# Reading the interface between a minibinder and apolipoprotein D

Our target is apolipoprotein D from the scallop family, Pectinidae, and the sequence we use may represent just one domain of it.

Here is the target: MTGPLQVLLLLGTASLLQASCPTIPIIADFDINRYAGTWYESERFDNPFEWYTRCVSDTYITREDGSYTVLYNRIGTWTGSNRTTEGTLDLFDDVHPGQFRASFAGWLPSGNYYVIDTDYDNYSIVYSCSDVYGFTHVELAWIMSRERNGVTRRQRSKLYSRLSSLGIDTTQFIESDQTGCDA

The site is a patch of loops and strands, rich in aromatic side chains. Facing it is a 67-residue minibinder, which makes contact mainly through its first and third helices.

Here is the starting binder: EKSLVEKLLEDSVRIFTAYADIQNGQDKYSDPKYVAIAAKLNDDLMRKLYEIVVGLMVLYKAEKKAQ

Here is the predicted structure of the unmutated complex.
Amino acid sequence: MTGPLQVLLLLGTASLLQASCPTIPIIADFDINRYAGTWYESERFDNPFEWYTRCVSDTYITREDGSYTVLYNRIGTWTGSNRTTEGTLDLFDDVHPGQFRASFAGWLPSGNYYVIDTDYDNYSIVYSCSDVYGFTHVELAWIMSRERNGVTRRQRSKLYSRLSSLGIDTTQFIESDQTGCDA
Amino acid sequence: EKSLVEKLLEDSVRIFTAYADIQNGQDKYSDPKYVAIAAKLNDDLMRKLYEIVVGLMVLYKAEKKAQ
């Protein structure tokens, strides 16, 4: 074999980098109708797709087939304009409620979208994970609130503890800007 | 003080934003420079750009941890 050291390095790196997206527990009794309506983004994993946004919210509109039409609303900070992008969350399958395939724009790959935990009336934890290049993955997470002001400090601490118990690194959270949203 | 990775991610995000704005009839809200670039792209090129951006996100996260 020409280049035996290079082959060993590729095999070694492939072995170290073959991690896939983790398995997330389901909410067995997820209620699609109680989850519907508007959720305001309180915190997110830092990601470039949201760097120049503020006043982010998701509005879930139930469809007859057990899926959602999702309106992703935000103010773009470059021009100060309101923007809305429509997408869908389709059920992953009939036996995993609260798990969806997310579809926005025709060029964005379908992604797994998990409601990890919610009380329907105050908070939601949303998680997404995508396998990339066949050897790595990218995780995203959001803490959503029914209130634009977010969740209480005590509730936030409980949610962080729950996420950490699932192996999700909460140090990646940043606060979402929910100021000046009355256009 | 933005790194090269941060600058490339910023430009990519502005192109993605303009591409989505064109498709949603909201291109008047995007910077015309990026609208002009995005108007020359298609879904196949956007998928390739997305894969590049995800790779840049891995590098960006590594840069932030090293600081």

On the target, keep an eye on the loop residues D46, P48, F49, W51 and Y52, the stretch from G106 to P109, and W78, with S81 and R83 on a nearby strand.

Every structure and binding effect we discuss is computed, not measured. Each variant is built on the best design so far, the incumbent, and its substitutions carry forward only if it ranks higher.

## 1. R47M

We begin on helix 3, where binder R47 lies against target W107 and hydrogen-bonds to the backbone of target G106. Basically, R47M pushes predicted binding neither up nor down, so we keep the starting design. Methionine makes no lasting contact, which suggests that the arginine's contacts add little.

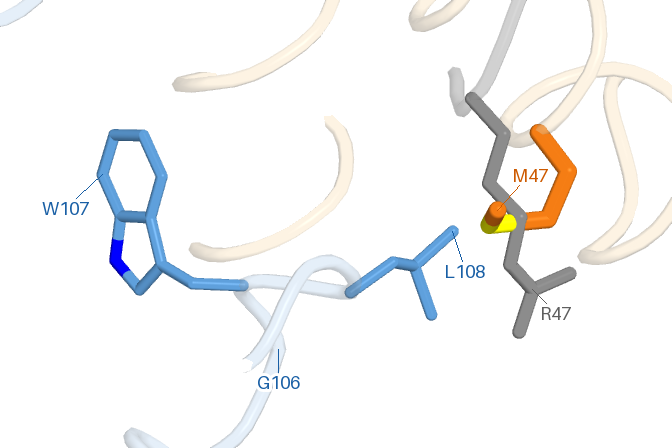
R47M beside target G106, W107 and L108, with the old side chain gray, the new one orange and the target's residues blue. The close-ups each come from a single predicted structure, whose polar contacts are dashed; some don't hold up in repeat predictions, and the text doesn't count them.

## 2. D43S and Y60T

Both substitutions are on helix 3. Binder D43 touches target W107, while Y60 hydrogen-bonds to target D46 and rests on target W51. In this model, the pair appears to leave the binder worse at binding the target. S43 still touches the tryptophan, but T60 reaches neither partner. Losing the tyrosine is the likelier cause, though we cannot separate the two.

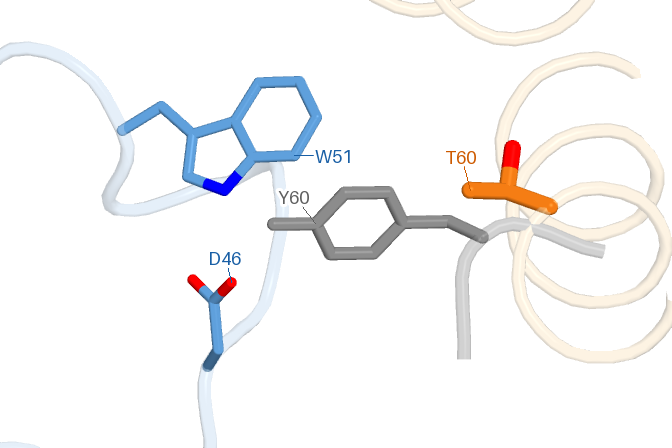
Y60T with target D46 and W51.

## 3. R47K

Now lysine replaces binder R47, keeping a positive charge beside target G106 and W107. As for R47K, it is predicted to bind much like the incumbent. Lysine holds neither contact steadily, so again they look dispensable.

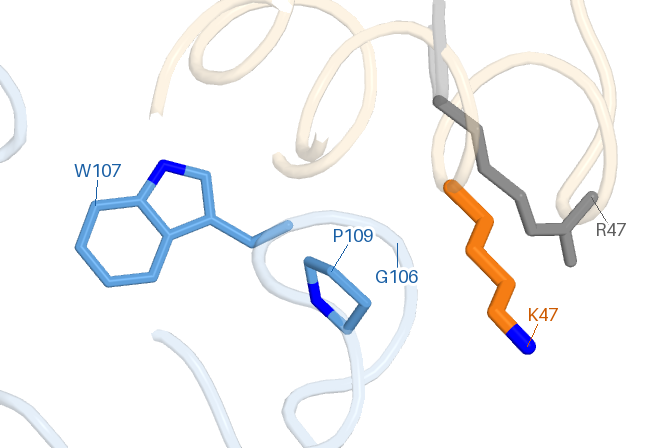
R47K near target G106, W107 and P109.

## 4. M46Y and R47V

These helix 3 neighbours both lean on target W107, and R47 also bonds to target G106. By the model's reckoning, this variant is about as good a binder as the incumbent. Y46 hydrogen-bonds to the backbone of target W107 and spreads across target W107, L108 and P109. Meanwhile, V47 disengages and binder F16 loses target W107. Gains and losses may simply cancel.

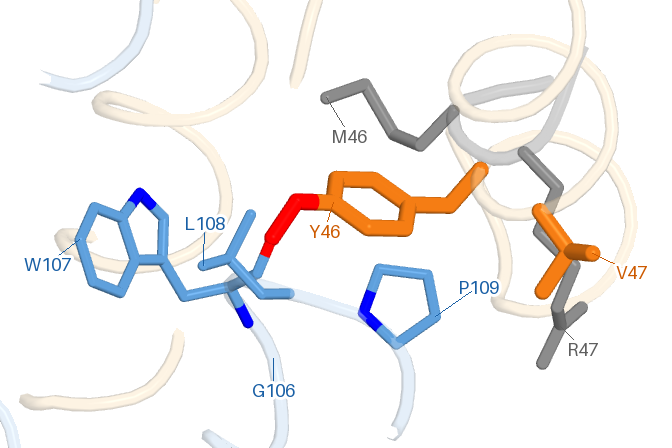
M46Y and R47V along target G106 to P109.

## 5. V13I and V53M

Here two valines grow. Binder V13, on helix 1, meets target P48 and F49, and V53, on helix 3, meets that same phenylalanine. It would seem that the pair leaves predicted affinity about where it was. Both new residues keep their partners, although binder F16 loses target F49. This patch appears to tolerate modest extra bulk without rewarding it.

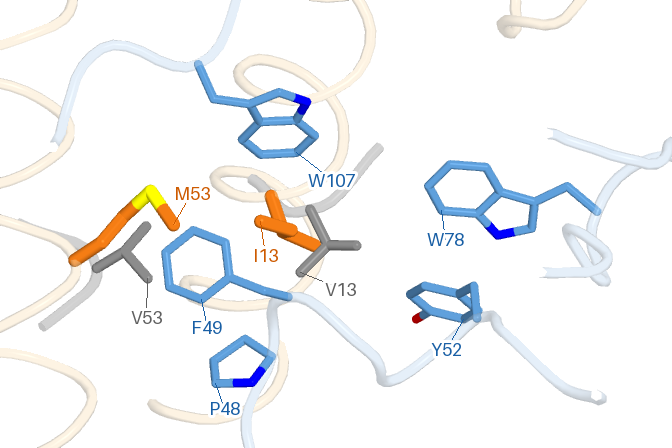
V13I and V53M among target P48, F49, Y52, W78 and W107.

## 6. K2V

Binder K2, in the loop that starts the chain, only grazes target Y52. Basically, K2V leaves predicted binding unmoved. Valine makes no regular contact, and there was probably little here to lose.

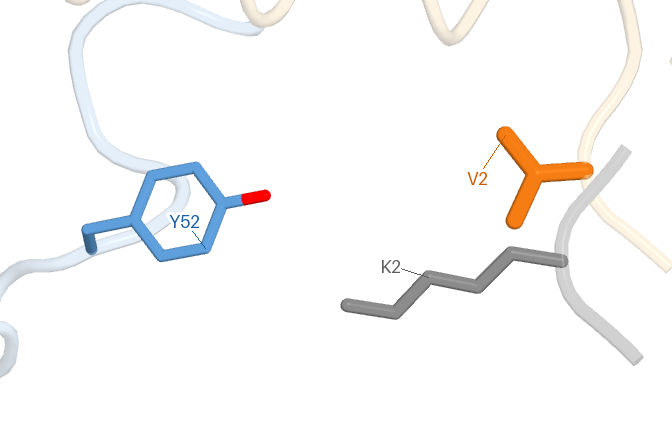
K2V beside target Y52.

## 7. D43H

We return to binder D43, against target W107, and substitute histidine. In this model, D43H appears to leave the binder far worse at binding the target. The complex cannot be placed reliably, so we have no new contacts to explain the drop. One guess is that the ring crowds a spot where aspartate and serine both fit.

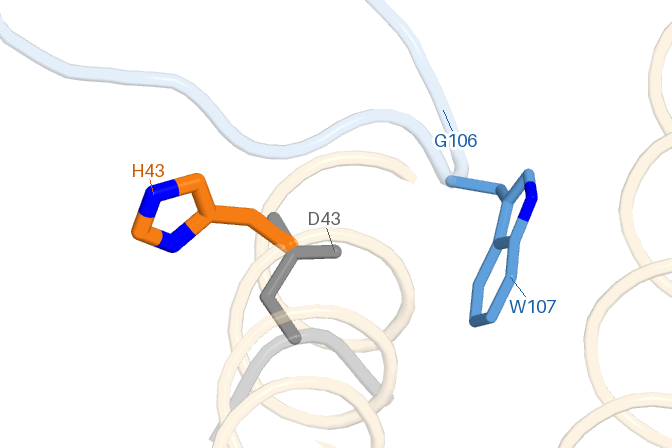
D43H with target G106 and W107.

## 8. Y50F

Binder Y50, midway along helix 3, sits against target F49, L108 and P109, and phenylalanine removes only its hydroxyl. As for Y50F, it is predicted to bind more tightly, and it becomes the incumbent. The ring keeps the same partners. All are nonpolar, so the likely benefit is that a polar group no longer has to give up water to sit among them.

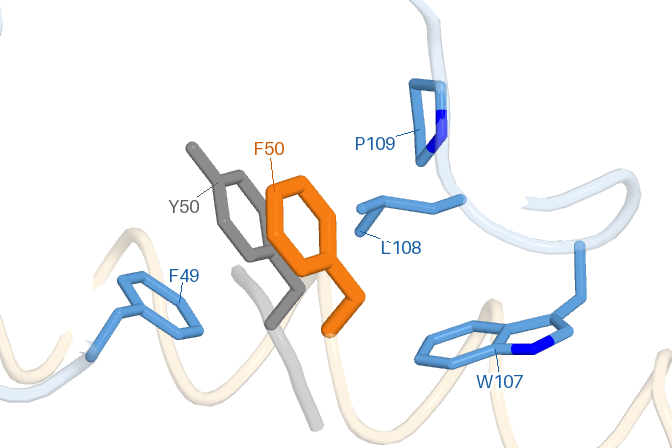
Y50F amid target F49, W107, L108 and P109.

## 9. L9R and Y60F

Binder L9, on helix 1, nestles against target P48 and W51. Y60 touches target W51 and D46, hydrogen-bonding to the latter. By the model's reckoning, this variant is a far weaker binder than the incumbent.

R9 forms a salt bridge with target D46 and touches target W51 and Y52. However, the binder shifts, F60 loses its hold, and binder E10 loses its hydrogen bond to target Y52. A new salt bridge apparently cannot repay that disruption, which either substitution might cause.

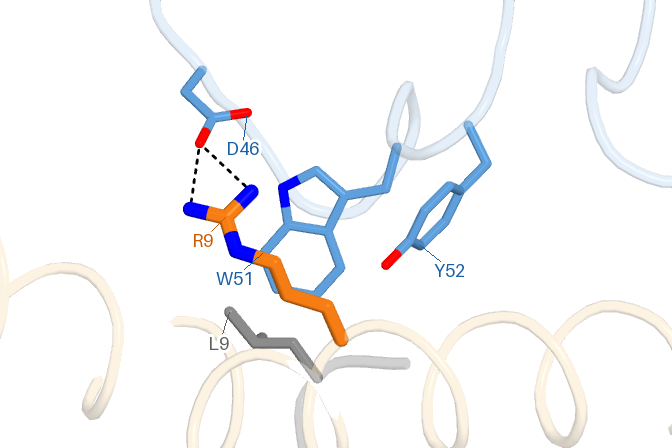
L9R with target D46, W51 and Y52, the old binder overlaid on the new pose.

## 10. L9N

This time binder L9 changes alone, putting a small polar amide where leucine meets target P48 and W51. It would seem that L9N leaves predicted affinity far lower. No dependable pose emerges for us to inspect. Taken with the arginine variant, the result suggests that this position needs a hydrophobic side chain.

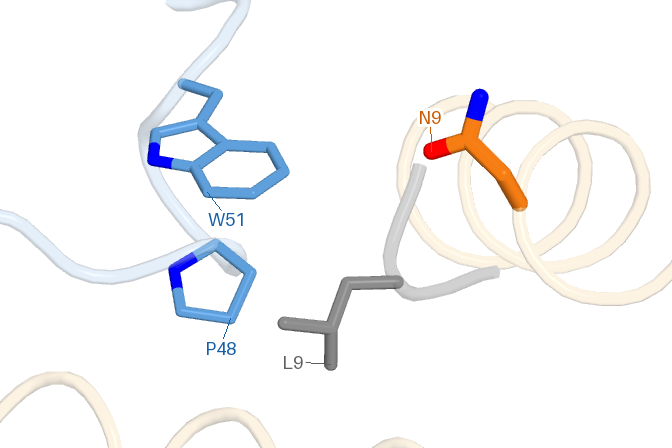
L9N near target P48 and W51, the variant overlaid on the earlier design's pose.

## 11. R14F and F16M

Further along helix 1, binder R14 lies on target W78, and F16 touches target F49 and W107. Basically, the pair pushes predicted binding upward, and both substitutions join Y50F in the incumbent. F14 settles against target Y52, while M16 keeps both of the old partners. An aromatic pairing at 14 could help, as could a more flexible fit at 16, but neither is tested alone.

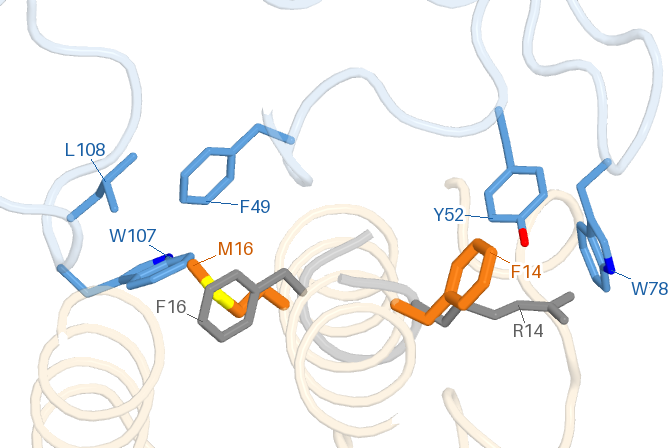
R14F and F16M with target F49, Y52, W78, W107 and L108.

## 12. V13W and S30L

Binder V13 sits on target P48 and F49, and S30, in a loop, just brushes target W78. In this model, enlarging both appears to leave the binder worse at binding the target. L30 now rests on target W78, but W13 trades the valine's partners for target Y52 and W78. Since isoleucine stayed in place, tryptophan may be too large, although S30L could share the blame.

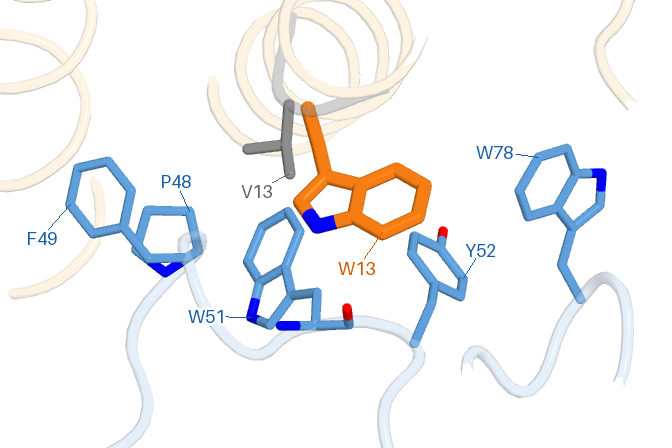
V13W among target P48, F49, W51, Y52 and W78.

## 13. V13A and M57R

In the incumbent, binder V13 and M57 both cover target P48 and F49, from helices 1 and 3 respectively. As for V13A with M57R, the prediction is much looser binding. The binder shifts, and A13 hardly reaches target P48. R57 still touches that proline and hydrogen-bonds to the backbone of target D46, but neither new residue meets target F49. Lost hydrophobic cover, from either change or both, is the likely cost.

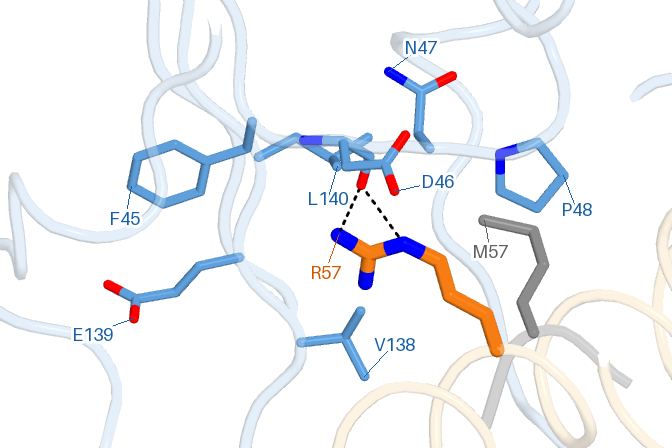
M57R near target F45, D46, P48, V138 and L140.

## 14. M46K

Next, lysine replaces binder M46, which leans on target W107. By the model's reckoning, the M46K variant binds about as well as the incumbent. K46 hydrogen-bonds to the backbone of target G106 and W107, while binder Y19, Q23 and D43 lose their contacts with that tryptophan. It looks like an even trade.

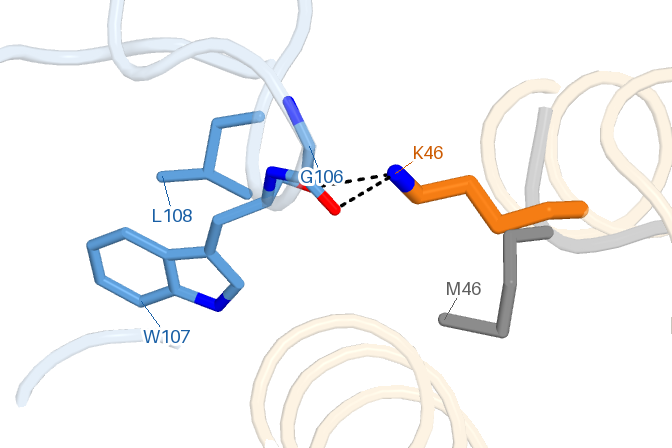
M46K beside target G106, W107 and L108.

## 15. Y29E

Binder Y29, in a loop, lies across target S81 and R83. It would seem that Y29E leaves predicted affinity higher, and we carry it forward. E29 makes a backbone hydrogen bond with target R83, and binder R47 gains one to the backbone of target W107. A negative charge near the target's arginine may help, but no salt bridge appears for E29, so the contacts explain this only in part.

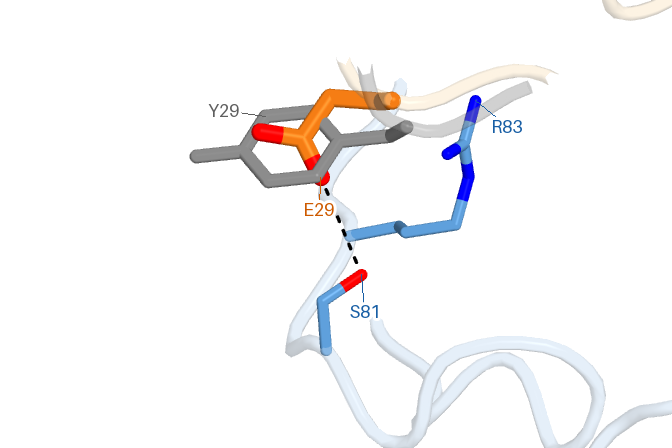
Y29E with target S81 and R83.

## 16. R47K

We revisit R47K in a new setting, since binder R47 now both touches target W107 and bonds to its backbone. In this model, the substitution appears to leave the binder no better or worse at binding the target. Lysine keeps the packing and drops the hydrogen bond, which once more seems to matter little.

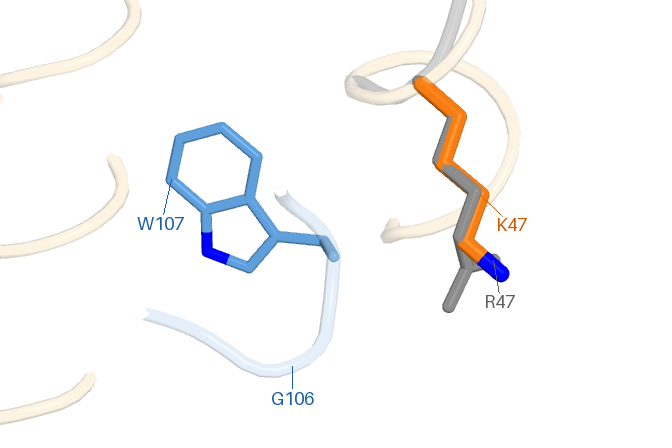
R47K beside target G106 and W107.

## 17. E10Y and Y60S

Binder E10, on helix 1, touches and hydrogen-bonds to target Y52, while Y60 holds target D46 and W51. As for this pair, it is predicted to bind far more loosely. Y10 lies against target W51 and Y52 without the hydrogen bond, and S60 falls out of contact. That echoes the other losses involving Y60, though E10Y may contribute too.

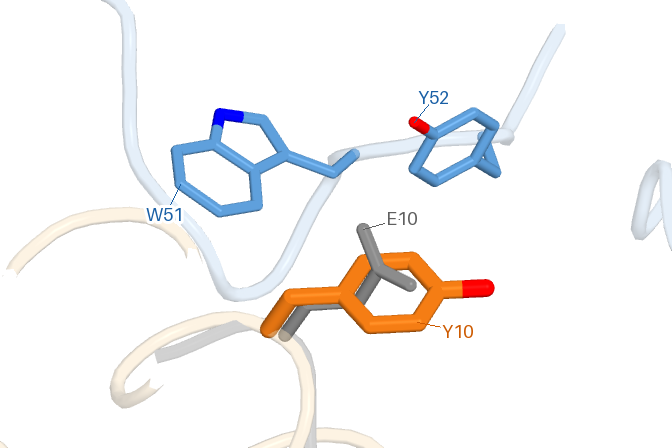
E10Y with target W51 and Y52.

## 18. T17K

Binder T17, on helix 1, makes only glancing contact with target W78 and R83. By the model's reckoning, the T17K variant is a weaker binder than the incumbent. K17 hydrogen-bonds to the backbone of target F49, but binder R47 and G55 lose their bonds to target W107 and Y133. Perhaps the longer chain unsettles the fit, or its charge is unwelcome near target R83.

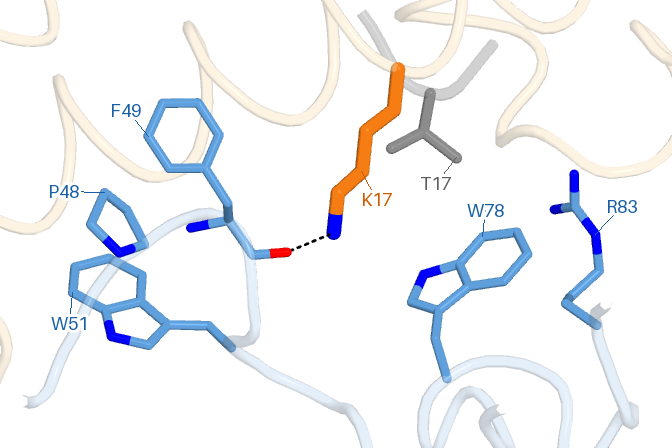
T17K among target P48, F49, W51, W78 and R83.

## What this target wants from a binder

The best design overall is variant 15, which carries R14F, F16M, Y29E and Y50F. It is predicted to bind far better than the start, and its interface is modelled with confidence.

Here is its sequence: EKSLVEKLLEDSVFIMTAYADIQNGQDKESDPKYVAIAAKLNDDLMRKLFEIVVGLMVLYKAEKKAQ

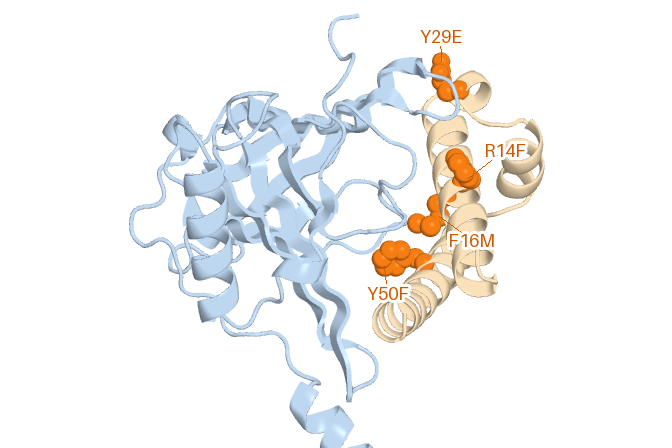
The whole final complex, with the target pale blue, the binder pale orange and the side chains that differ from the start as orange spheres.

So what do we take away? The predictions favor a hydrophobic centre, with binder L9, V13, M16, F50 and M57 covering target P48, F49, W51 and W107 to P109. They favor leucine at 9, a medium-sized branched residue at 13, and phenylalanine over tyrosine at 50. Phenylalanine at 14 and methionine at 16 are supported only as a pair.

Around that centre, they favor glutamate at binder position 29, near target R83, and keeping aspartate at 43 and threonine at 17. They also point toward keeping binder Y60 against target D46 and W51, and E10 against target Y52, although those positions never change alone. Binder positions 2, 46 and 47 look forgiving.

Finally, the predictions argue against polar residues at 9, histidine at 43 and lysine at 17, and, less certainly, against extremes of size at 13 or arginine at 57. Above all, they discourage trading central nonpolar packing for a new hydrogen bond or salt bridge.